Researcher: The target is 6-carboxytetrahydropterin synthase QueD from Ignisphaera aggregans: MRYRVGVREYFSAAHRIENHQGPCRNLHGHTYIVDVEVESNSLSEMNMVIDIILLKKIARDAIEVLDHTYLNEVFRDKNVTSELIATYILERICTSLKALGITFLGIKVRIYESPTSWIEVEYP

The starting nanobody, numbered sequentially along its chain, is: EVQLLESGGGLVQPGGSLRLSCAASGRTLGILRMGWFRQAPGKGREFVATIWWIVGVTYYGDSVKGRFTISRDNSKNTAYLQMNSLRAEDTAVYYCAAADNPKIYYYSPDSYDYWGQGTQVTVSS

Structure prediction before any mutation:
Amino acid sequence: MRYRVGVREYFSAAHRIENHQGPCRNLHGHTYIVDVEVESNSLSEMNMVIDIILLKKIARDAIEVLDHTYLNEVFRDKNVTSELIATYILERICTSLKALGITFLGIKVRIYESPTSWIEVEYP
Amino acid sequence: EVQLLESGGGLVQPGGSLRLSCAASGRTLGILRMGWFRQAPGKGREFVATIWWIVGVTYYGDSVKGRFTISRDNSKNTAYLQMNSLRAEDTAVYYCAAADNPKIYYYSPDSYDYWGQGTQVTVSS
Repeated sequence: MRYRVGVREYFSAAHRIENHQGPCRNLHGHTYIVDVEVESNSLSEMNMVIDIILLKKIARDAIEVLDHTYLNEVFRDKNVTSELIATYILERICTSLKALGITFLGIKVRIYESPTSWIEVEYP
Repeated sequence: EVQLLESGGGLVQPGGSLRLSCAASGRTLGILRMGWFRQAPGKGREFVATIWWIVGVTYYGDSVKGRFTISRDNSKNTAYLQMNSLRAEDTAVYYCAAADNPKIYYYSPDSYDYWGQGTQVTVSS
């Protein structure tokens, strides 16, 4: 038996975009929609993969540090991409679950680049 | 509380290589990042490299990109810094650092909670 539990969160952050009218780049705010999913083949004594309220808190905490930030300064030695953002969020989720002693088969983080397209990272 | 123990510093000729190690002990479960900073006399601490502990993504300072490689062995709670093509300007005390906090500006010393004692790297003819 495989179980999956997931939550959806969002954050808003800024990045620079190129401006065709000259050398100045415009600061652009963007809302990122993020899905976090935990997979397991077992349930706790409470018959849950993980408490959904706890998973929401873990996901919110991982994402909140990015909320209302300038992503180019956060990741300044790399091109800021949805893959990079998702990888950071994945690290935070995994660290939190490990610290709480919660076992899992896998963690997925999905970031929507548009209403119809997304980037997804998975650990392991 | 996390303790960091550095090793591997020394004297090397320009163009040479060294490998630094940093073993973490104590309350290591919550470590998010480990990294290296360096401090030359009369200067502040300069960011060298960092690694995200579980997934292994790495970042480097501009002055060391392509020459230095950070890595980790989770089973030994140890981070490594392979320094190749060393130059005189790489001469500094190298500090291992670790963070268990949510701060994301990995290049800032203020984002790291635990520090090693430092190990001297000297690049000289």

Modeller: All structures and binding changes here are computational predictions, not measurements.

Researcher: What does Y59→R + Y107→F do, in the binder's CDR2 and CDR3?

Modeller: Neither tyrosine has a known partner, because the starting design cannot be placed reliably on the target. The pair is predicted to impair binding. The candidate is also unplaced, so contacts offer no explanation.

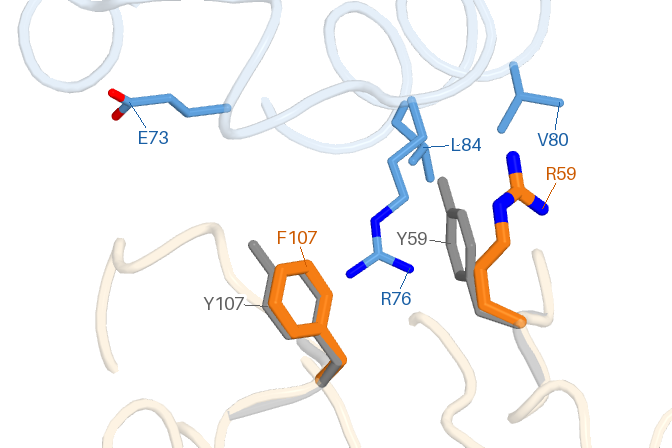
Y59→R + Y107→F near target E73, R76, V80 and L84, with the old binder overlaid on the new pose, old side chains gray, new ones orange and target residues blue. Only one of the repeated predictions is pictured each time, with dashes for its possible hydrogen bonds; the text goes by what most predictions agree on, which may be fewer bonds.

Researcher: How about I104→A in CDR3?

Modeller: This trims a branched side chain, whose contacts are unknown, to a methyl group. The candidate is expected to be a weaker binder than the start, and its position remains uncertain.

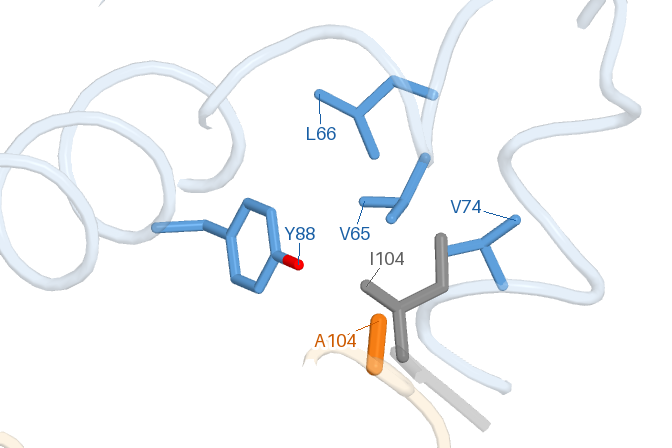
I104→A with target V65, L66, V74 and Y88.

Researcher: And W53→K + I54→K + T58→W, all in CDR2?

Modeller: None of the original three has an established contact. Together the replacements are predicted to be damaging, again without a dependable pose. Swapping two hydrophobic residues for lysines may be costly, but the new tryptophan could equally be responsible.

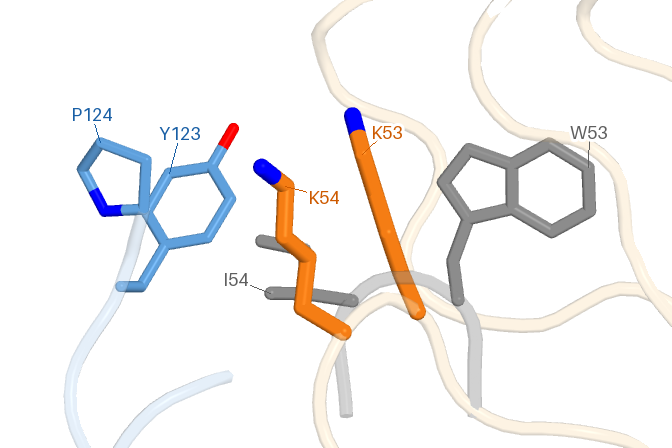
I54→K and W53→K near target Y123 and P124, with the old binder overlaid on the new pose.

Researcher: What happens with V55→H + V57→S + Y107→S?

Modeller: Two CDR2 valines and a CDR3 tyrosine, all without assigned partners, become more polar. This is predicted to destabilize the complex. No trustworthy interface emerges to show why.

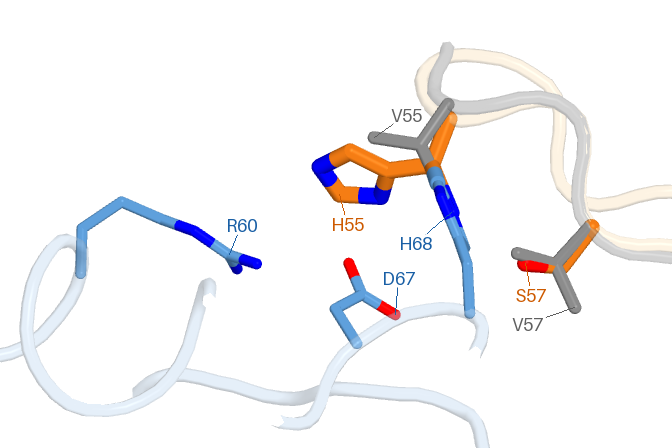
V55→H and V57→S near target R60, D67 and H68, with the old binder overlaid on the new pose.

Researcher: What about I54→Y + I104→Y + Y106→M?

Modeller: Two isoleucines become aromatic and a CDR3 tyrosine becomes a flexible methionine; what the originals touch is unknown. Weaker binding is expected, and the placement is still too uncertain to suggest a cause.

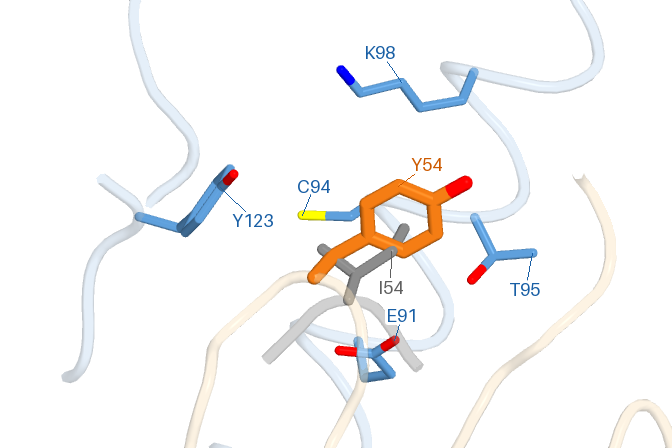
I54→Y with target E91, C94, T95, K98 and Y123.

Researcher: And Y59→K by itself?

Modeller: This CDR2 ring, with no defined contact, gives way to a positively charged chain. The replacement is predicted to impair binding, with the pose unresolved. Both basic residues tried here have now appeared in less favorable candidates.

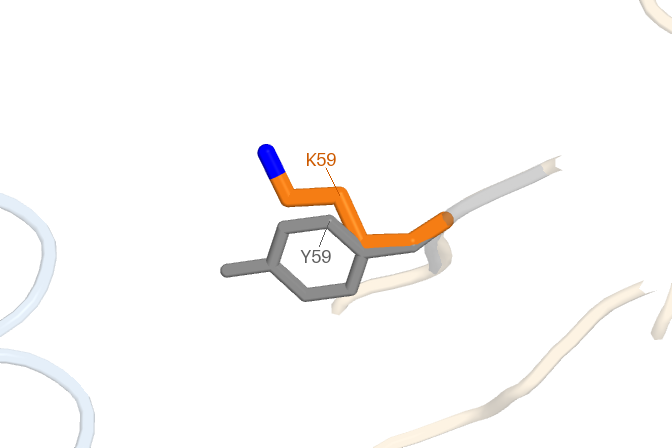
Y59→K, with the old binder overlaid on the new pose and no target residue close enough to draw.

Researcher: How does L32→I + I104→K fare?

Modeller: It moves a branch point in CDR1 and adds a charge in CDR3, at positions whose partners are undetermined. The combination is predicted to be damaging. It also lacks a convincing pose, and the starting design remains the current lead.

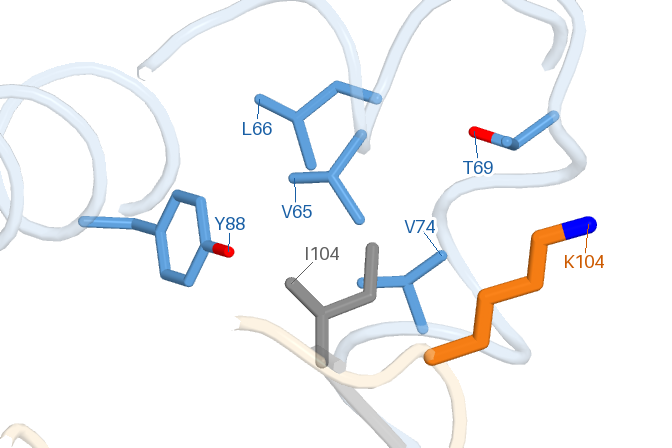
I104→K with target V65, L66, T69, V74 and Y88.

Researcher: What comes of L32→Q + I104→A + Y106→F?

Modeller: Again the old residues have no assignable contacts. This candidate is expected to be a far stronger binder and becomes the current lead, with all three replacements carried forward.

It settles on a largely helical face of the target. Binder Q32 rests against target R92 and T95, A104 against target V74, and F106 against target F75. The last two are nonpolar pairings, which plausibly help seat CDR3. But I104→A alone was unfavorable, so the gain seems to need at least one of the other replacements.

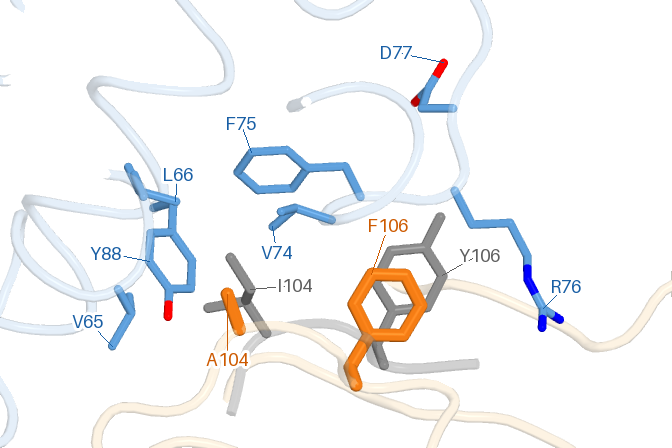
I104→A and Y106→F with target V65, L66, V74, F75, R76, D77 and Y88.

Researcher: From there, what does P102→L + A104→L + Y105→F do?

Modeller: In CDR3, P102 lies against target R92, A104 against V74, and Y105 against E73 and V74. The set is predicted to destabilize the complex severely, so the current lead stays.

Binder L104 reaches target V65, V74 and Y88, but L102 only grazes Y88 and R92, and F105 just brushes E73. Binder Y107 also loses its hydrogen bond to the target's E73 backbone. Removing proline's rigidity while adding bulk may shift the loop, though the three effects cannot be separated.

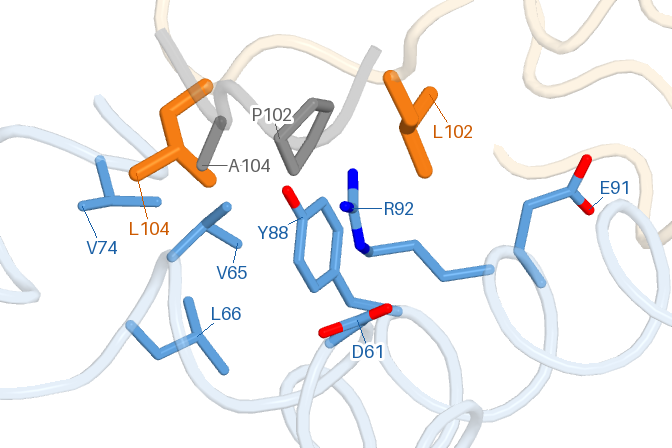
A104→L and P102→L with target D61, V65, L66, V74, Y88, E91 and R92.

Researcher: And G30→I + I54→A + Y59→E?

Modeller: Binder G30, in CDR1, skims target T95 and A99, while Y59 lightly meets F75, D77 and L84. Binder I54 nestles among target E91, C94, T95, K98 and Y123, its backbone hydrogen-bonding to E91.

A much weaker binder is expected, and the pose becomes unreliable. Alanine may underfill the site between the target's helix and strand, although bulk at binder position 30 or a negative charge near target D77 could also hurt.

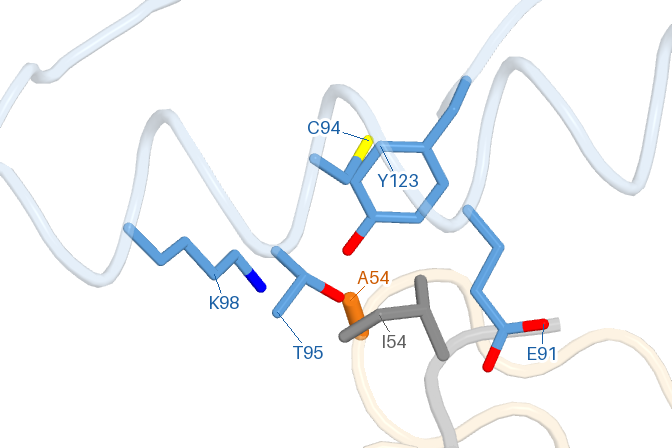
I54→A with target E91, C94, T95, K98 and Y123.

Researcher: What about F106→L alone?

Modeller: This CDR3 phenylalanine sits against target F75. Replacing it is predicted to improve binding greatly, and L106 joins the current lead.

The leucine itself makes no consistent target contact. Instead CDR2 shifts: binder V55 trades target T87 for L90 and Y123, V57 picks up T87, and W52 leaves F75 and L84. The benefit therefore looks indirect, perhaps because a smaller, nonaromatic side chain lets the loops settle better.

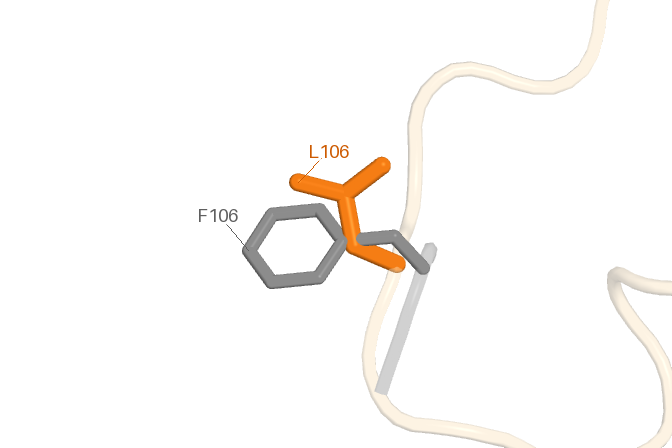
F106→L, with the old binder overlaid on the new pose and no target residue close enough to draw.

Researcher: How does Y59→F + A104→V compare?

Modeller: Binder Y59 now leans on target L84, and A104 fits against V74, F75 and Y88. The pair is predicted to impair binding and is not kept.

Binder F59 moves to target D77 and K78, and V104 exchanges F75 for V65. Binder Q32 and W52 gain contacts, but V55 loses target Y123, V57 loses T87 and Y105 loses F75. Either the missing hydroxyl or the larger side chain could be nudging the binder out of its seat.

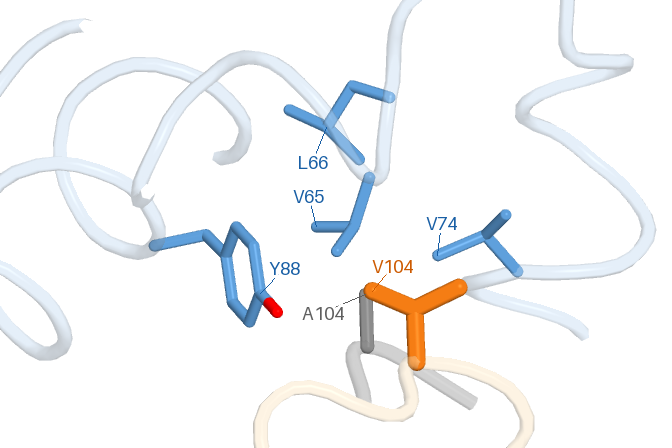
A104→V with target V65, L66, V74 and Y88, with the old binder overlaid on the new pose.

Researcher: What happens with Y59→A + Y105→K?

Modeller: Binder Y59 covers target L84, while Y105 lies against F75 and R76 and hydrogen-bonds to R76. Replacing both is predicted to be highly damaging, so the current lead stands.

No reliable pose survives. Two aromatic surfaces disappear at once, and the lysine would put a positive charge near the target's arginine; either could contribute.

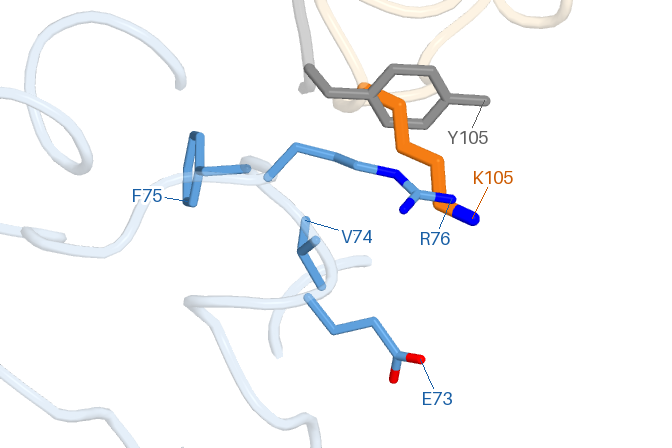
Y105→K with target E73, V74, F75 and R76.

Researcher: And Q32→L + A104→I + Y105→D?

Modeller: Binder Q32 touches target T95, A104 touches V74, F75 and Y88, and Y105 engages F75 and R76. The prediction is a strongly destabilized complex, and the candidate is set aside.

Binder L32 adds target R92, and I104 keeps alanine's partners. Binder D105 forms a salt bridge with target R76 but gives up F75, while binder D110 loses its own salt bridge to R76. The new aspartate may merely displace an existing charge partner at the price of aromatic packing, though the bulkier I104 could matter too.

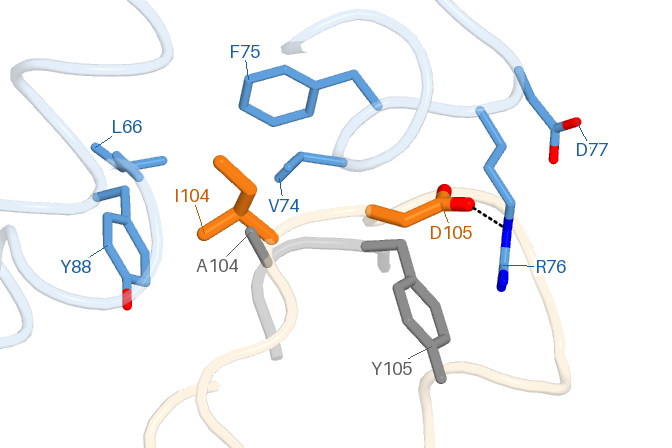
A104→I and Y105→D with target L66, V74, F75, R76, D77 and Y88.

Researcher: What does Q32→L + I54→V do?

Modeller: Binder Q32 touches target T95. Binder I54 sits among target E91, C94, T95, K98 and Y123, with backbone hydrogen bonds to E91 and Y123. This pair is predicted to be advantageous and becomes the current lead.

Binder L32 contacts both R92 and T95, plausibly using their nonpolar portions. Binder V54 keeps all five packing partners and the bond to E91, but loses the bond to Y123, so valine seems large enough for this site. Neither replacement is tested alone. Since Q32→L also appears in the previous candidate, that loss more likely came from CDR3.

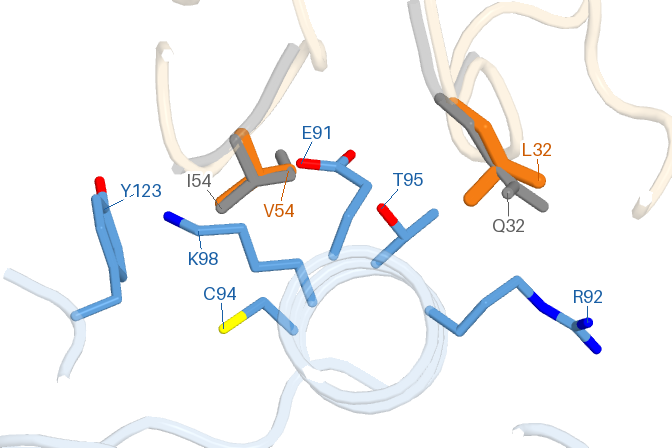
I54→V and Q32→L with target E91, R92, C94, T95, K98 and Y123.

Researcher: Which design is best overall?

Modeller: That last candidate: EVQLLESGGGLVQPGGSLRLSCAASGRTLGILRMGWFRQAPGKGREFVATIWWVVGVTYYGDSVKGRFTISRDNSKNTAYLQMNSLRAEDTAVYYCAAADNPKAYLYSPDSYDYWGQGTQVTVSS

It differs from the start by I54→V + I104→A + Y106→L, with position 32 back at leucine. It is expected to be a far stronger binder, and its predicted interface is well defined.

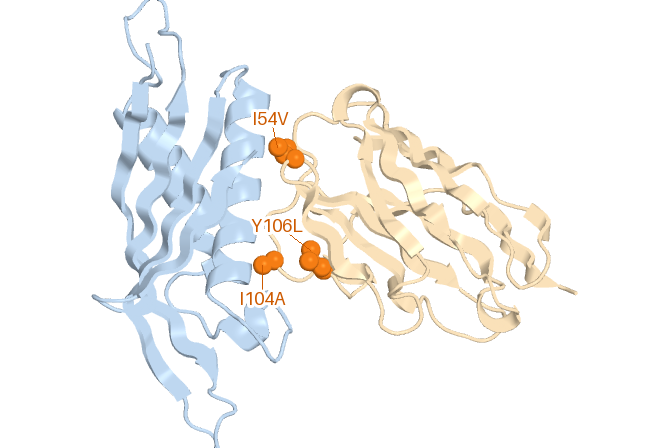
The whole final complex, with the target pale blue, the binder pale orange and side chains that differ from the start as orange spheres.

Researcher: So what does this target want from a binder?

Modeller: The predictions favor compact, branched hydrophobic residues in CDR2. Binder V54 and V55 cover the target's helix around E91 and C94 and the neighboring strand residue Y123, and both hydrogen-bond to E91 through their backbones. Around them, binder V57 meets target T87, W52 meets Y88 and E91, Y59 meets L84, and CDR1's L32 meets R92 and T95.

In CDR3, they favor P102, whose backbone hydrogen-bonds to target Y88, and a small A104 against V74, F75 and Y88. Binder Y105 supplies a ring for target F75 and a hydrogen bond to R76, while D110 pairs with R76's charge. At binder position 106, leucine is preferred to phenylalanine despite lacking a steady contact.

They argue against replacing binder Y59 or Y105, enlarging A104 in this pose, or making position 54 tiny, aromatic or charged. Most of those warnings come from combined replacements, so they are less certain than the preference at 106.